User: What is the target, and where does the binder sit on it?

Expert: It is a PH domain-containing protein from Winogradskyella, possibly just one domain of it. The binder, a nanobody, is modelled against a loop rich in acidic residues and the helix that follows. All structures and changes in binding described here are predicted, not measured.

User: Here are the sequences, each numbered sequentially rather than by an antibody scheme.

Target: MYYVLTETQSFEIASEDLPEKMEWLEALEASRKVGDRWRMPNLPELELMYVLHQKAIGNFKNDTYLSSEGVNKYTNKSKSFISGTIYGSHSTKRPVPKEWVRLVRNI

Starting nanobody: QVQLQESGGGLVQPGGSLRLSCAASGSISSFGLMGWYRQPPGKQREWVATIFQSGSTKYADSVKGRFAISRDNAKNTVYLQMNDLKPEDTAVYYCNAFDRGVFSWGQGTQVTVSS

The two are predicted to dock like this:
């Protein structure tokens, strides 16, 4: 696992991603089932994780990662670990994209 | 670090069954999840099944209805019951576990399905 300790943030990062890419709601449910306060990261946490990835730290993939931040139950935000771009995904009637999940936990 | 040891692999005919075991050092009831993966010859490792701390299970589409993951907390062991085996199930099977932020991996056990 990895730890982040800054003046404003303190969290643990799991050593690897969850087993497979998931849709956002699926990922929220899977994260809850892990227990012990493990959760999906928020966007500020993902930003720090992206900085680690740019330094080849954390075993992240060059792919897109889900955040816990959502506008509604079908709309979420994710971050590309290729470009650093934050995307909003909207799914009303079409397949929701499947993206990676890296669990974090408060220290 | 959690130590994991797989067993139960072998050679079996198509349509046959095997049960894989994964013995863990430590109490598996506290692990966030445990799972099985497989690496077919010449292919990348792929996910097979997961059992969460909650007891919930998930399966890859290719094995749904044929494979079952379960655990015995008293024995600190996770199982993969594999039924109706097919040649495409031939692979090295790996167990993993998530404990306190760390995924740990076993050494693998070979399953060969051949007519």
């Amino acid at each position: 696992m990895y730890y982040v300790l800054t003046e404003t943030q303190s969290f643990e990062i799991a050593s690897e991603d969850l087993p497979e890419k998931m849709e956002w709601l699926e990922a929220l449910e899977a994260s809850r089932k892990v227990g012990d306060r493990w959760r999906m990261p928020n966007l500020p946490e993902l930003e720090l994780m992206y900085v680690l990835h740019q330094k080849a730290i954390g075993n992240f993939k060059n792919d897109t990662y889900l955040s816990s931040e959502g506008v509604n139950k079908y709309t979420n935000k994710s971050k590309s670990f290729i470009s650093g771009t934050i995307y909003g995904s909207h799914s009303t009637k079409r397949p929701v994209p499947k993206e990676w999940v890296r669990l974090v936990r408060n220290i | 670090q959690v130590q994991l040891q797989e067993s139960g692999g072998g050679l079996v005919q198509p349509g046959g069954s095997l049960r894989l075991s994964c013995a863990a050092s430590g109490s598996i009831s506290s692990f966030g999840l445990m799972g099985w993966y497989r690496q077919p010859p010449g292919k990348q490792r792929e996910w097979v099944a997961t059992i969460f701390q909650s007891g919930s299970t998930k399966y890859a589409d290719s094995v749904k209805g044929r494979f079952a993951i379960s655990r015995d907390n008293a024995k600190n062991t996770v199982y993969l019951q594999m039924n109706d085996l097919k040649p495409e199930d031939t692979a090295v099977y790996y167990c993993n576990a998530f404990d306190r932020g760390v995924f740990s991996w076993g050494q693998g056990t070979q399953v060969t399905v051949s007519s």

Each trial mutates the parent, the best design so far. What does V102T do in CDR3?

Expert: The calculation strongly disfavors it. Binder Val102 rests against target Met1, whereas threonine only grazes Met1 and Ser15. Binder Gly101 gains a backbone hydrogen bond to Ser15, but framework Trp105 loses its bond to target Glu16. A hydroxyl probably suits the greasy methionine less well than a methyl does.

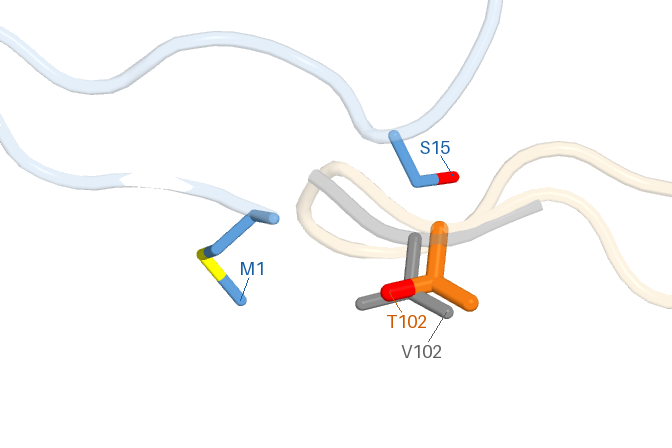
V102T near target Met1 and Ser15, with the old side chain gray, the new one orange and target residues blue. Here and below, any dashes link polar atoms that lie close in one sampled model; the description keeps to bonds found in a majority of the models.

User: What about S54R+G101F?

Expert: The pair is strongly disfavored, and no reliable binding pose emerges. In the parent, Ser54 in CDR2 touches target Lys33, and Gly101 in CDR3 bonds backbone to backbone with target Ser15. Arginine might repel the lysine, and a ring might crowd the backbone pairing, but this trial cannot separate the two.

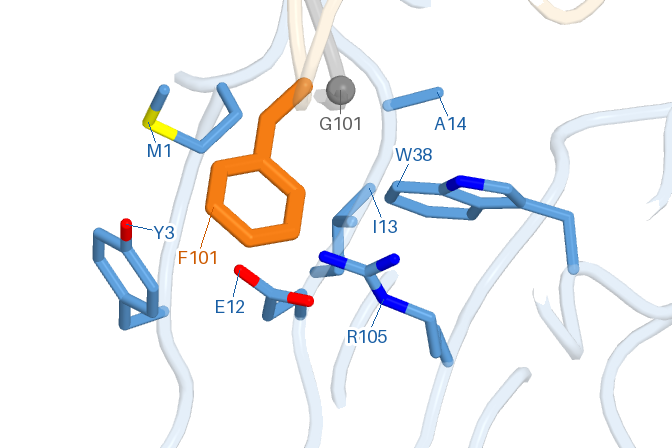
G101F overlaid on the parent's pose, near target Met1, Ala14 and Trp38.

User: How does G32D+F103Y fare?

Expert: It is heavily disfavored, with no dependable placement on the target. Gly32 in CDR1 lies at the edge of target Lys33 and Val34, while Phe103 in CDR3 leans on target Glu16 and makes a backbone hydrogen bond to Ser15. Both mutations add bulk and polarity, and either could be responsible.

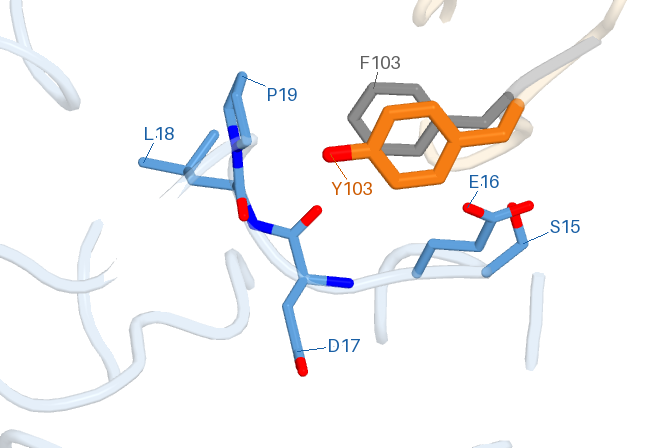
F103Y overlaid on the parent's pose, beside target Ser15 through Pro19.

User: And K58R, in CDR2?

Expert: The calculation is essentially indifferent, so the parent stays. Like lysine, arginine forms salt bridges with target Glu20 and Glu26. It also reaches target Met22, without a clear benefit here.

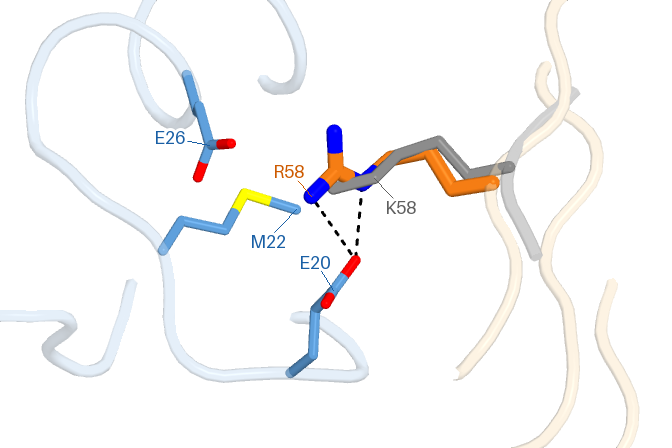
K58R with target Glu20, Met22 and Glu26.

User: What happens with G101Y?

Expert: This mutation is sharply disfavored. The parent's Gly101 pairs its backbone with target Ser15, but with tyrosine the model finds no convincing pose. The close approach may need glycine's small size or its unusual backbone freedom.

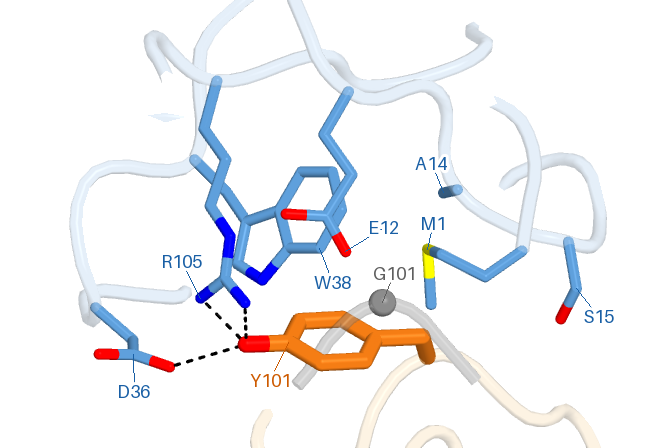
G101Y near target Met1, Ala14, Ser15 and Trp38.

User: What does G32S+L33D do to CDR1?

Expert: The calculation strongly disfavors the combination, and the pose becomes uncertain. Binder Gly32 skims target Lys33 and Val34, and binder Leu33 skims target Leu18 and Val34. A charge beside those hydrophobic side chains could be costly, though serine's effect is not isolated.

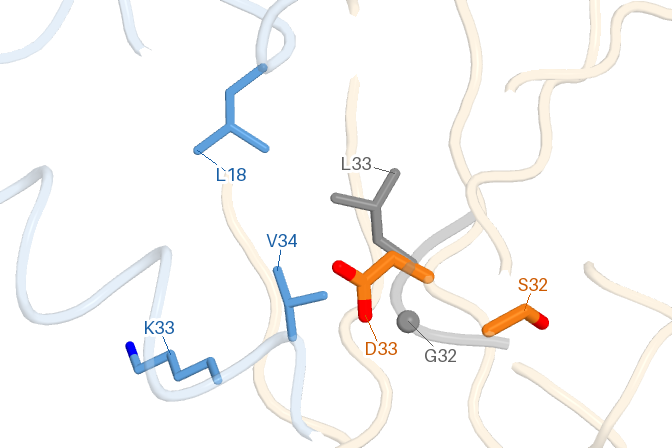
G32S+L33D overlaid on the parent's pose, near target Leu18, Lys33 and Val34.

User: How about F103W?

Expert: It is strongly disfavored. Phenylalanine lies against target Glu16 with its backbone bonded to Ser15, while the tryptophan variant has no trustworthy pose. Being aromatic is apparently not enough, and the larger ring may fit this loop poorly.

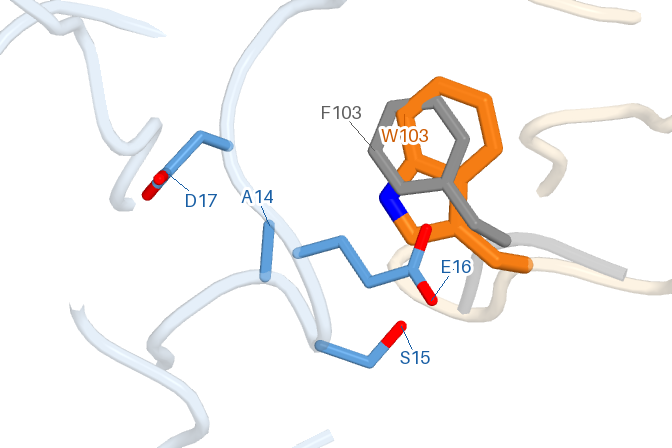
F103W beside target Ala14, Ser15, Glu16 and Asp17.

User: What comes of F52Y in CDR2?

Expert: It is favored by the calculation and becomes the parent. Tyrosine covers the same helix residues as phenylalanine, target Ala30, Lys33 and Val34, and binder Leu33 now settles against target Pro19 and Val34. No hydrogen bond appears for the hydroxyl, so the gain may come from snugger packing nearby.

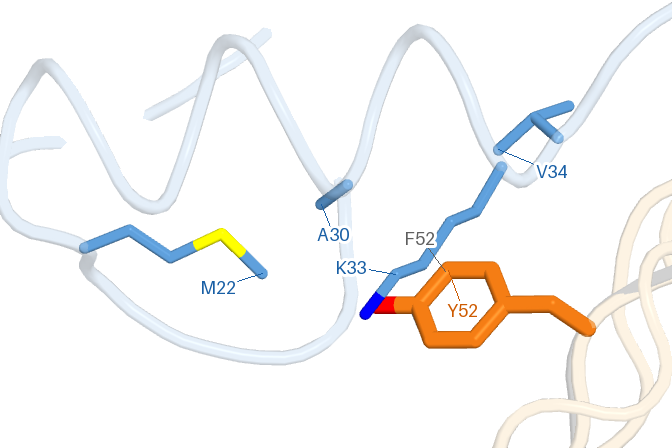
F52Y with target Met22, Ala30, Lys33 and Val34.

User: What does K58R do now that Tyr52 is present?

Expert: This time the calculation favors it, and the parent now carries F52Y+K58R. Arginine again keeps the salt bridges to target Glu20 and Glu26 and adds contact with Met22, while binder Leu33 eases away from target Val34. Its broad charged tip plausibly suits this patch, but the contacts do not explain why it helps only in this background.

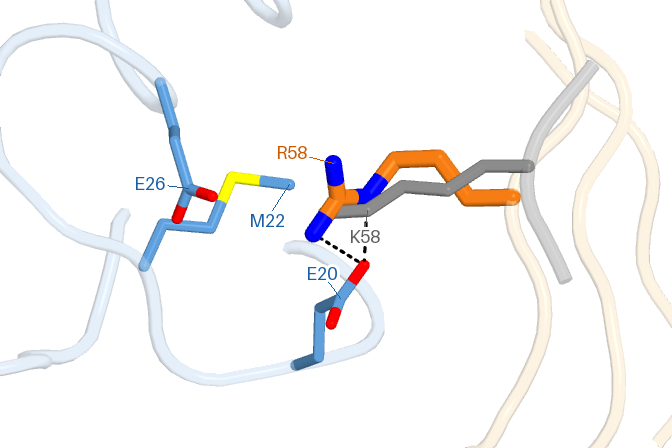
K58R in the Tyr52 design, with target Glu20, Met22 and Glu26.

User: And F98L, in CDR3?

Expert: That mutation is disfavored. Binder Phe98 nestles against target Ala14, Val34 and Trp38, whereas leucine only brushes Val34. Leucine is hydrophobic too, but seems too small to span the patch.

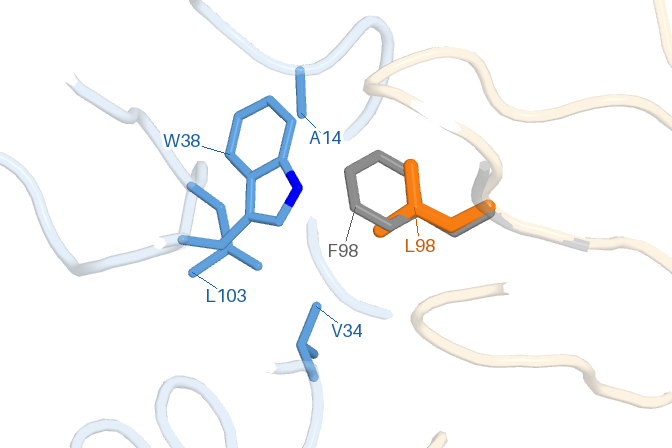
F98L with target Ala14, Val34, Trp38 and Leu103.

User: What is the effect of R100M?

Expert: It is disfavored by a wide margin. At this CDR3 position, arginine and methionine both make only glancing contact with target Met1 and Trp38, so the contacts leave the result unexplained. Arginine's charge might matter at longer range, near the target's acidic loop.

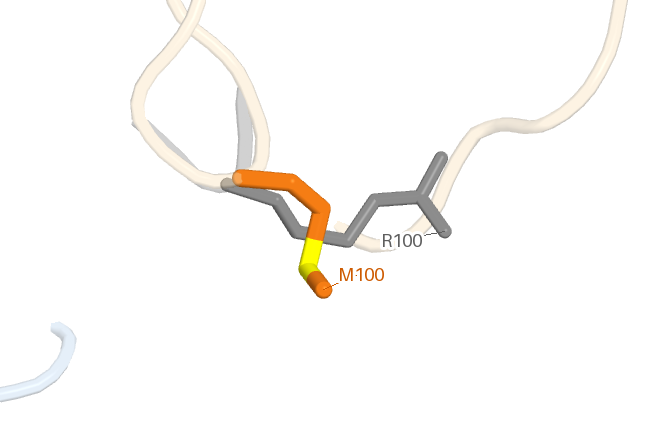
R100M, with no target residue close enough to be drawn.

User: How does F103N turn out?

Expert: The calculation disfavors it. In place of phenylalanine's backbone bond to target Ser15, asparagine hydrogen-bonds to Glu16 and the backbone of Asp17, and touches Pro19. Binder Tyr37 and Asn96 also meet Pro19, and Phe98 meets target Leu18. However, binder Trp47, Tyr52 and Ser54 lose their contacts with target Pro19, Val34 and Lys33, respectively. The binder seems to shift, giving up more along the helix than the new bonds repay.

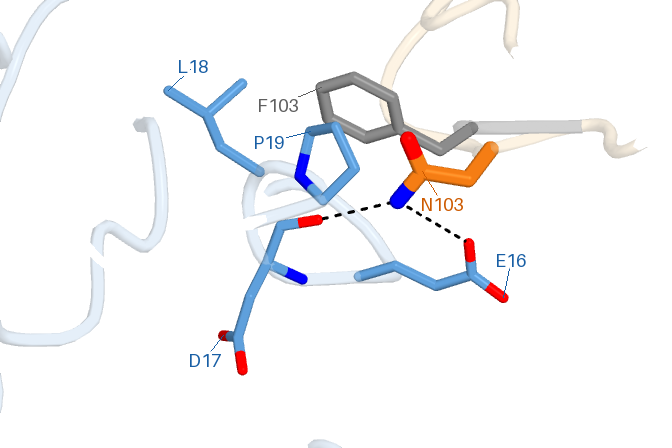
F103N with target Glu16 through Pro19, the parent overlaid on the new pose.

User: What about L33W+G101H?

Expert: Together they are heavily disfavored, leaving no credible pose. Binder Leu33 sits lightly against target Leu18, Pro19 and Val34, and Gly101 bonds to the backbone of target Ser15. Either ring could crowd the interface. The result fits the earlier response to G101Y, but says little about tryptophan alone.

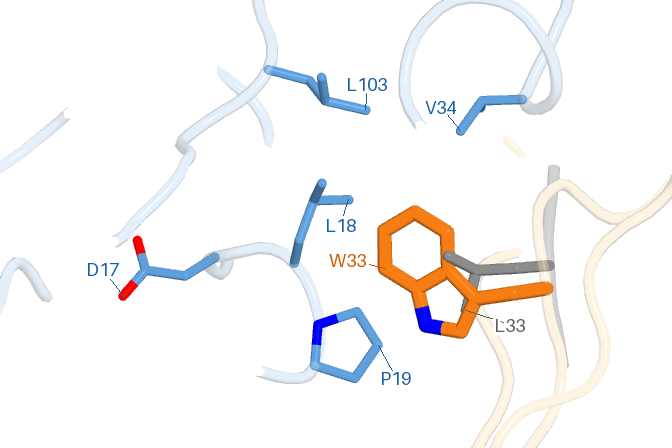
L33W near target Asp17, Leu18, Pro19, Val34 and Leu103.

User: And L33K by itself?

Expert: It is strongly disfavored, and the complex cannot be placed reliably. Leucine's neighbors on the target, Leu18, Pro19 and Val34, are all nonpolar. Even with such light contact, a charge among them is probably hard to accommodate.

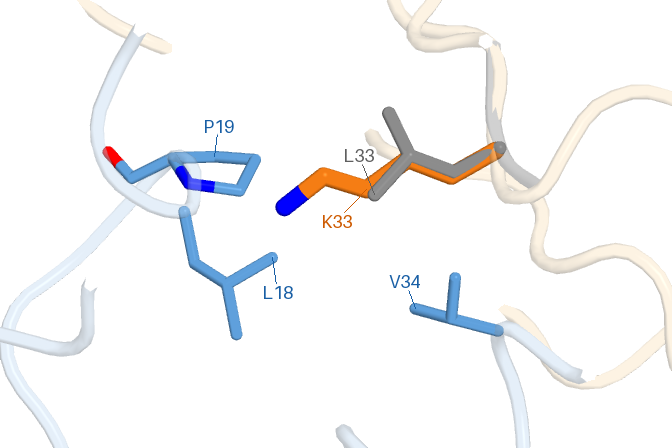
L33K overlaid on the parent's pose, near target Leu18, Pro19 and Val34.

User: What does F103H give?

Expert: The calculation comes out strongly against it. No secure pose replaces the one in which Phe103 engages target Ser15 and Glu16. With histidine, tryptophan and asparagine all faring worse, the position appears to prefer both the size and the nonpolar face of phenylalanine.

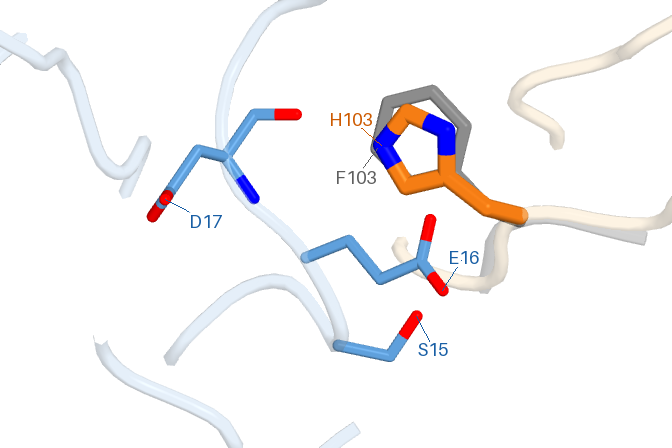
F103H beside target Ser15, Glu16 and Asp17.

User: How about R58L?

Expert: It is sharply disfavored. Leucine gives up the salt bridges to target Glu20 and Glu26 and scarcely reaches Met22. Since lysine and arginine both serve here, a long, positively charged side chain is the likely requirement.

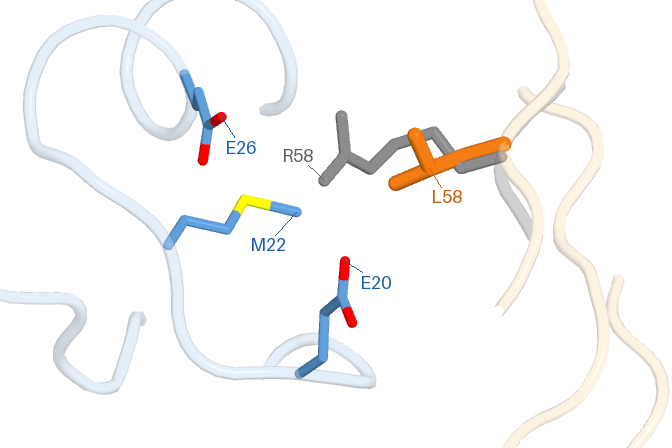
R58L with target Glu20, Met22 and Glu26.

User: What happens with Q53R+S54D in CDR2?

Expert: The pair is favored by the calculation and is carried into the parent. Arg53, like the glutamine it replaces, only skirts target Lys33, Val34, Gly35 and Asp36. Asp54 stays against Lys33 but lacks the backbone-to-backbone hydrogen bond that Ser54 makes with it in the previous parent. The new charges may complement target Asp36 and Lys33, though neither forms a salt bridge and neither mutation can be credited alone.

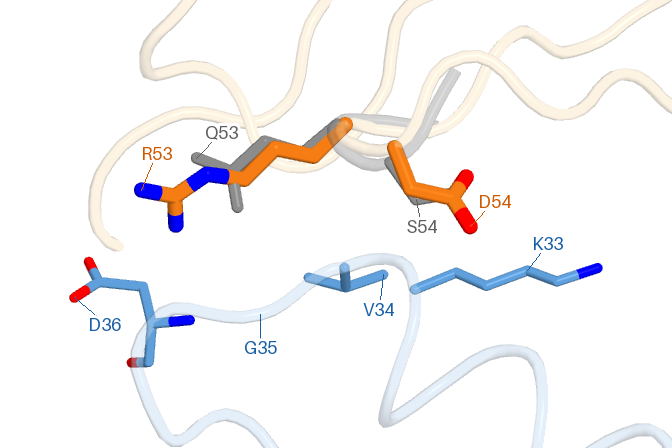
Q53R+S54D with target Lys33, Val34, Gly35 and Asp36.

User: What does F98Y do?

Expert: The calculation disfavors it heavily. Tyrosine keeps target Ala14 and Val34 but trades Trp38 for Leu103. Binder Gly101 gains a backbone hydrogen bond to target Ser15, yet Phe103 loses its own, and Trp105 loses both its bond and its packing with target Glu16. The hydroxyl probably fits this hydrophobic patch badly and displaces the rest of CDR3.

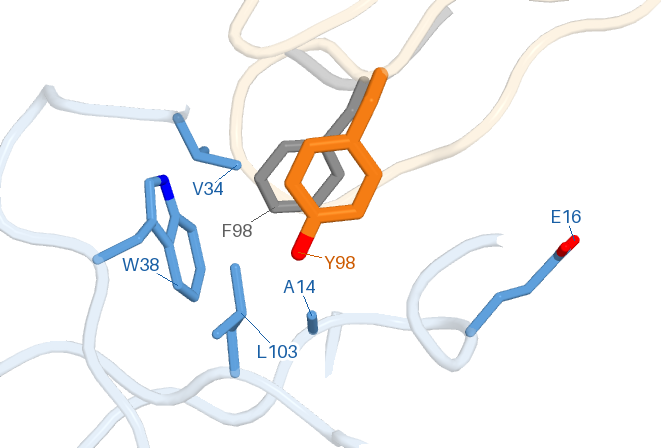
F98Y with target Ala14, Glu16, Val34, Trp38 and Leu103.

User: And Y52G?

Expert: It is strongly disfavored. Tyrosine covers target Ala30, Lys33 and Val34, while glycine holds no lasting contact. Binder Phe98 picks up target Leu103, but Leu33 and Trp47 come away from target Pro19, and Phe103 loses its backbone bond to target Ser15. The ring on the helix seems to steady the wider interface.

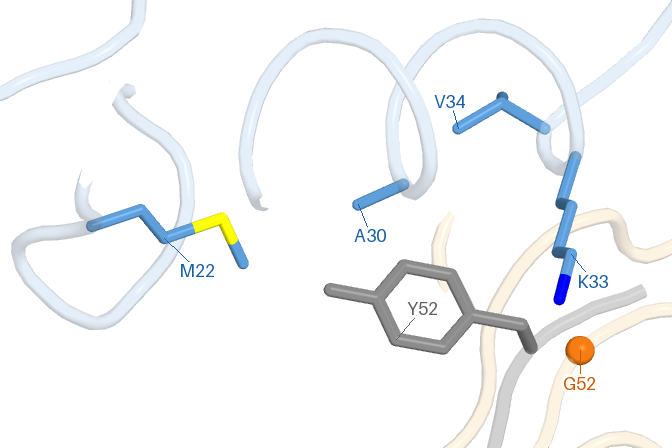
Y52G with target Met22, Ala30, Lys33 and Val34.

User: Which design is best overall?

Expert: The one carrying F52Y+Q53R+S54D+K58R, all in CDR2. The calculation strongly favors it over the start, and its interface is predicted with confidence.

Final nanobody: QVQLQESGGGLVQPGGSLRLSCAASGSISSFGLMGWYRQPPGKQREWVATIYRDGSTRYADSVKGRFAISRDNAKNTVYLQMNDLKPEDTAVYYCNAFDRGVFSWGQGTQVTVSS

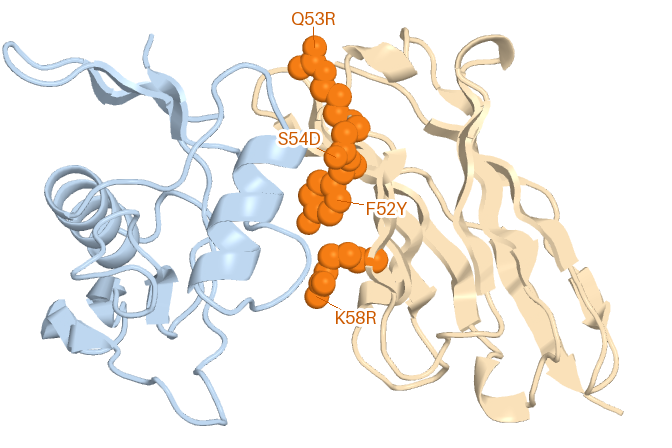
The whole final complex, with the target pale blue, the binder pale orange and the side chains that differ from the start as orange spheres.

User: So what does this target want from a binder?

Expert: On the helix, the predictions favor an aromatic ring at binder position 52 over target Ala30, Lys33 and Val34, with tyrosine ahead of phenylalanine. They favor Arg53 and Asp54 as a pair, while nearby Ser56 hydrogen-bonds to target Lys33. Position 58 calls for a long positive side chain, preferably arginine alongside Tyr52, which in the final model forms a salt bridge with target Glu20 and touches Met22.

Along the loop, binder Leu33 and Trp47 supply nonpolar contact with target Pro19, and Phe98 spans target Ala14, Val34 and Trp38. Binder Gly101 and Phe103 hold target Ser15 through backbone hydrogen bonds, and Trp105 bonds to target Glu16. The predictions also favor keeping binder Arg100 and Val102.

They argue against a charge at binder position 33, a ring at 101, a hydroxyl at 98 or 102, and removing the ring at 52 or the charge at 58. Replacing Phe98 or Phe103 is disfavored in every form tried, even when the replacement adds hydrogen bonds.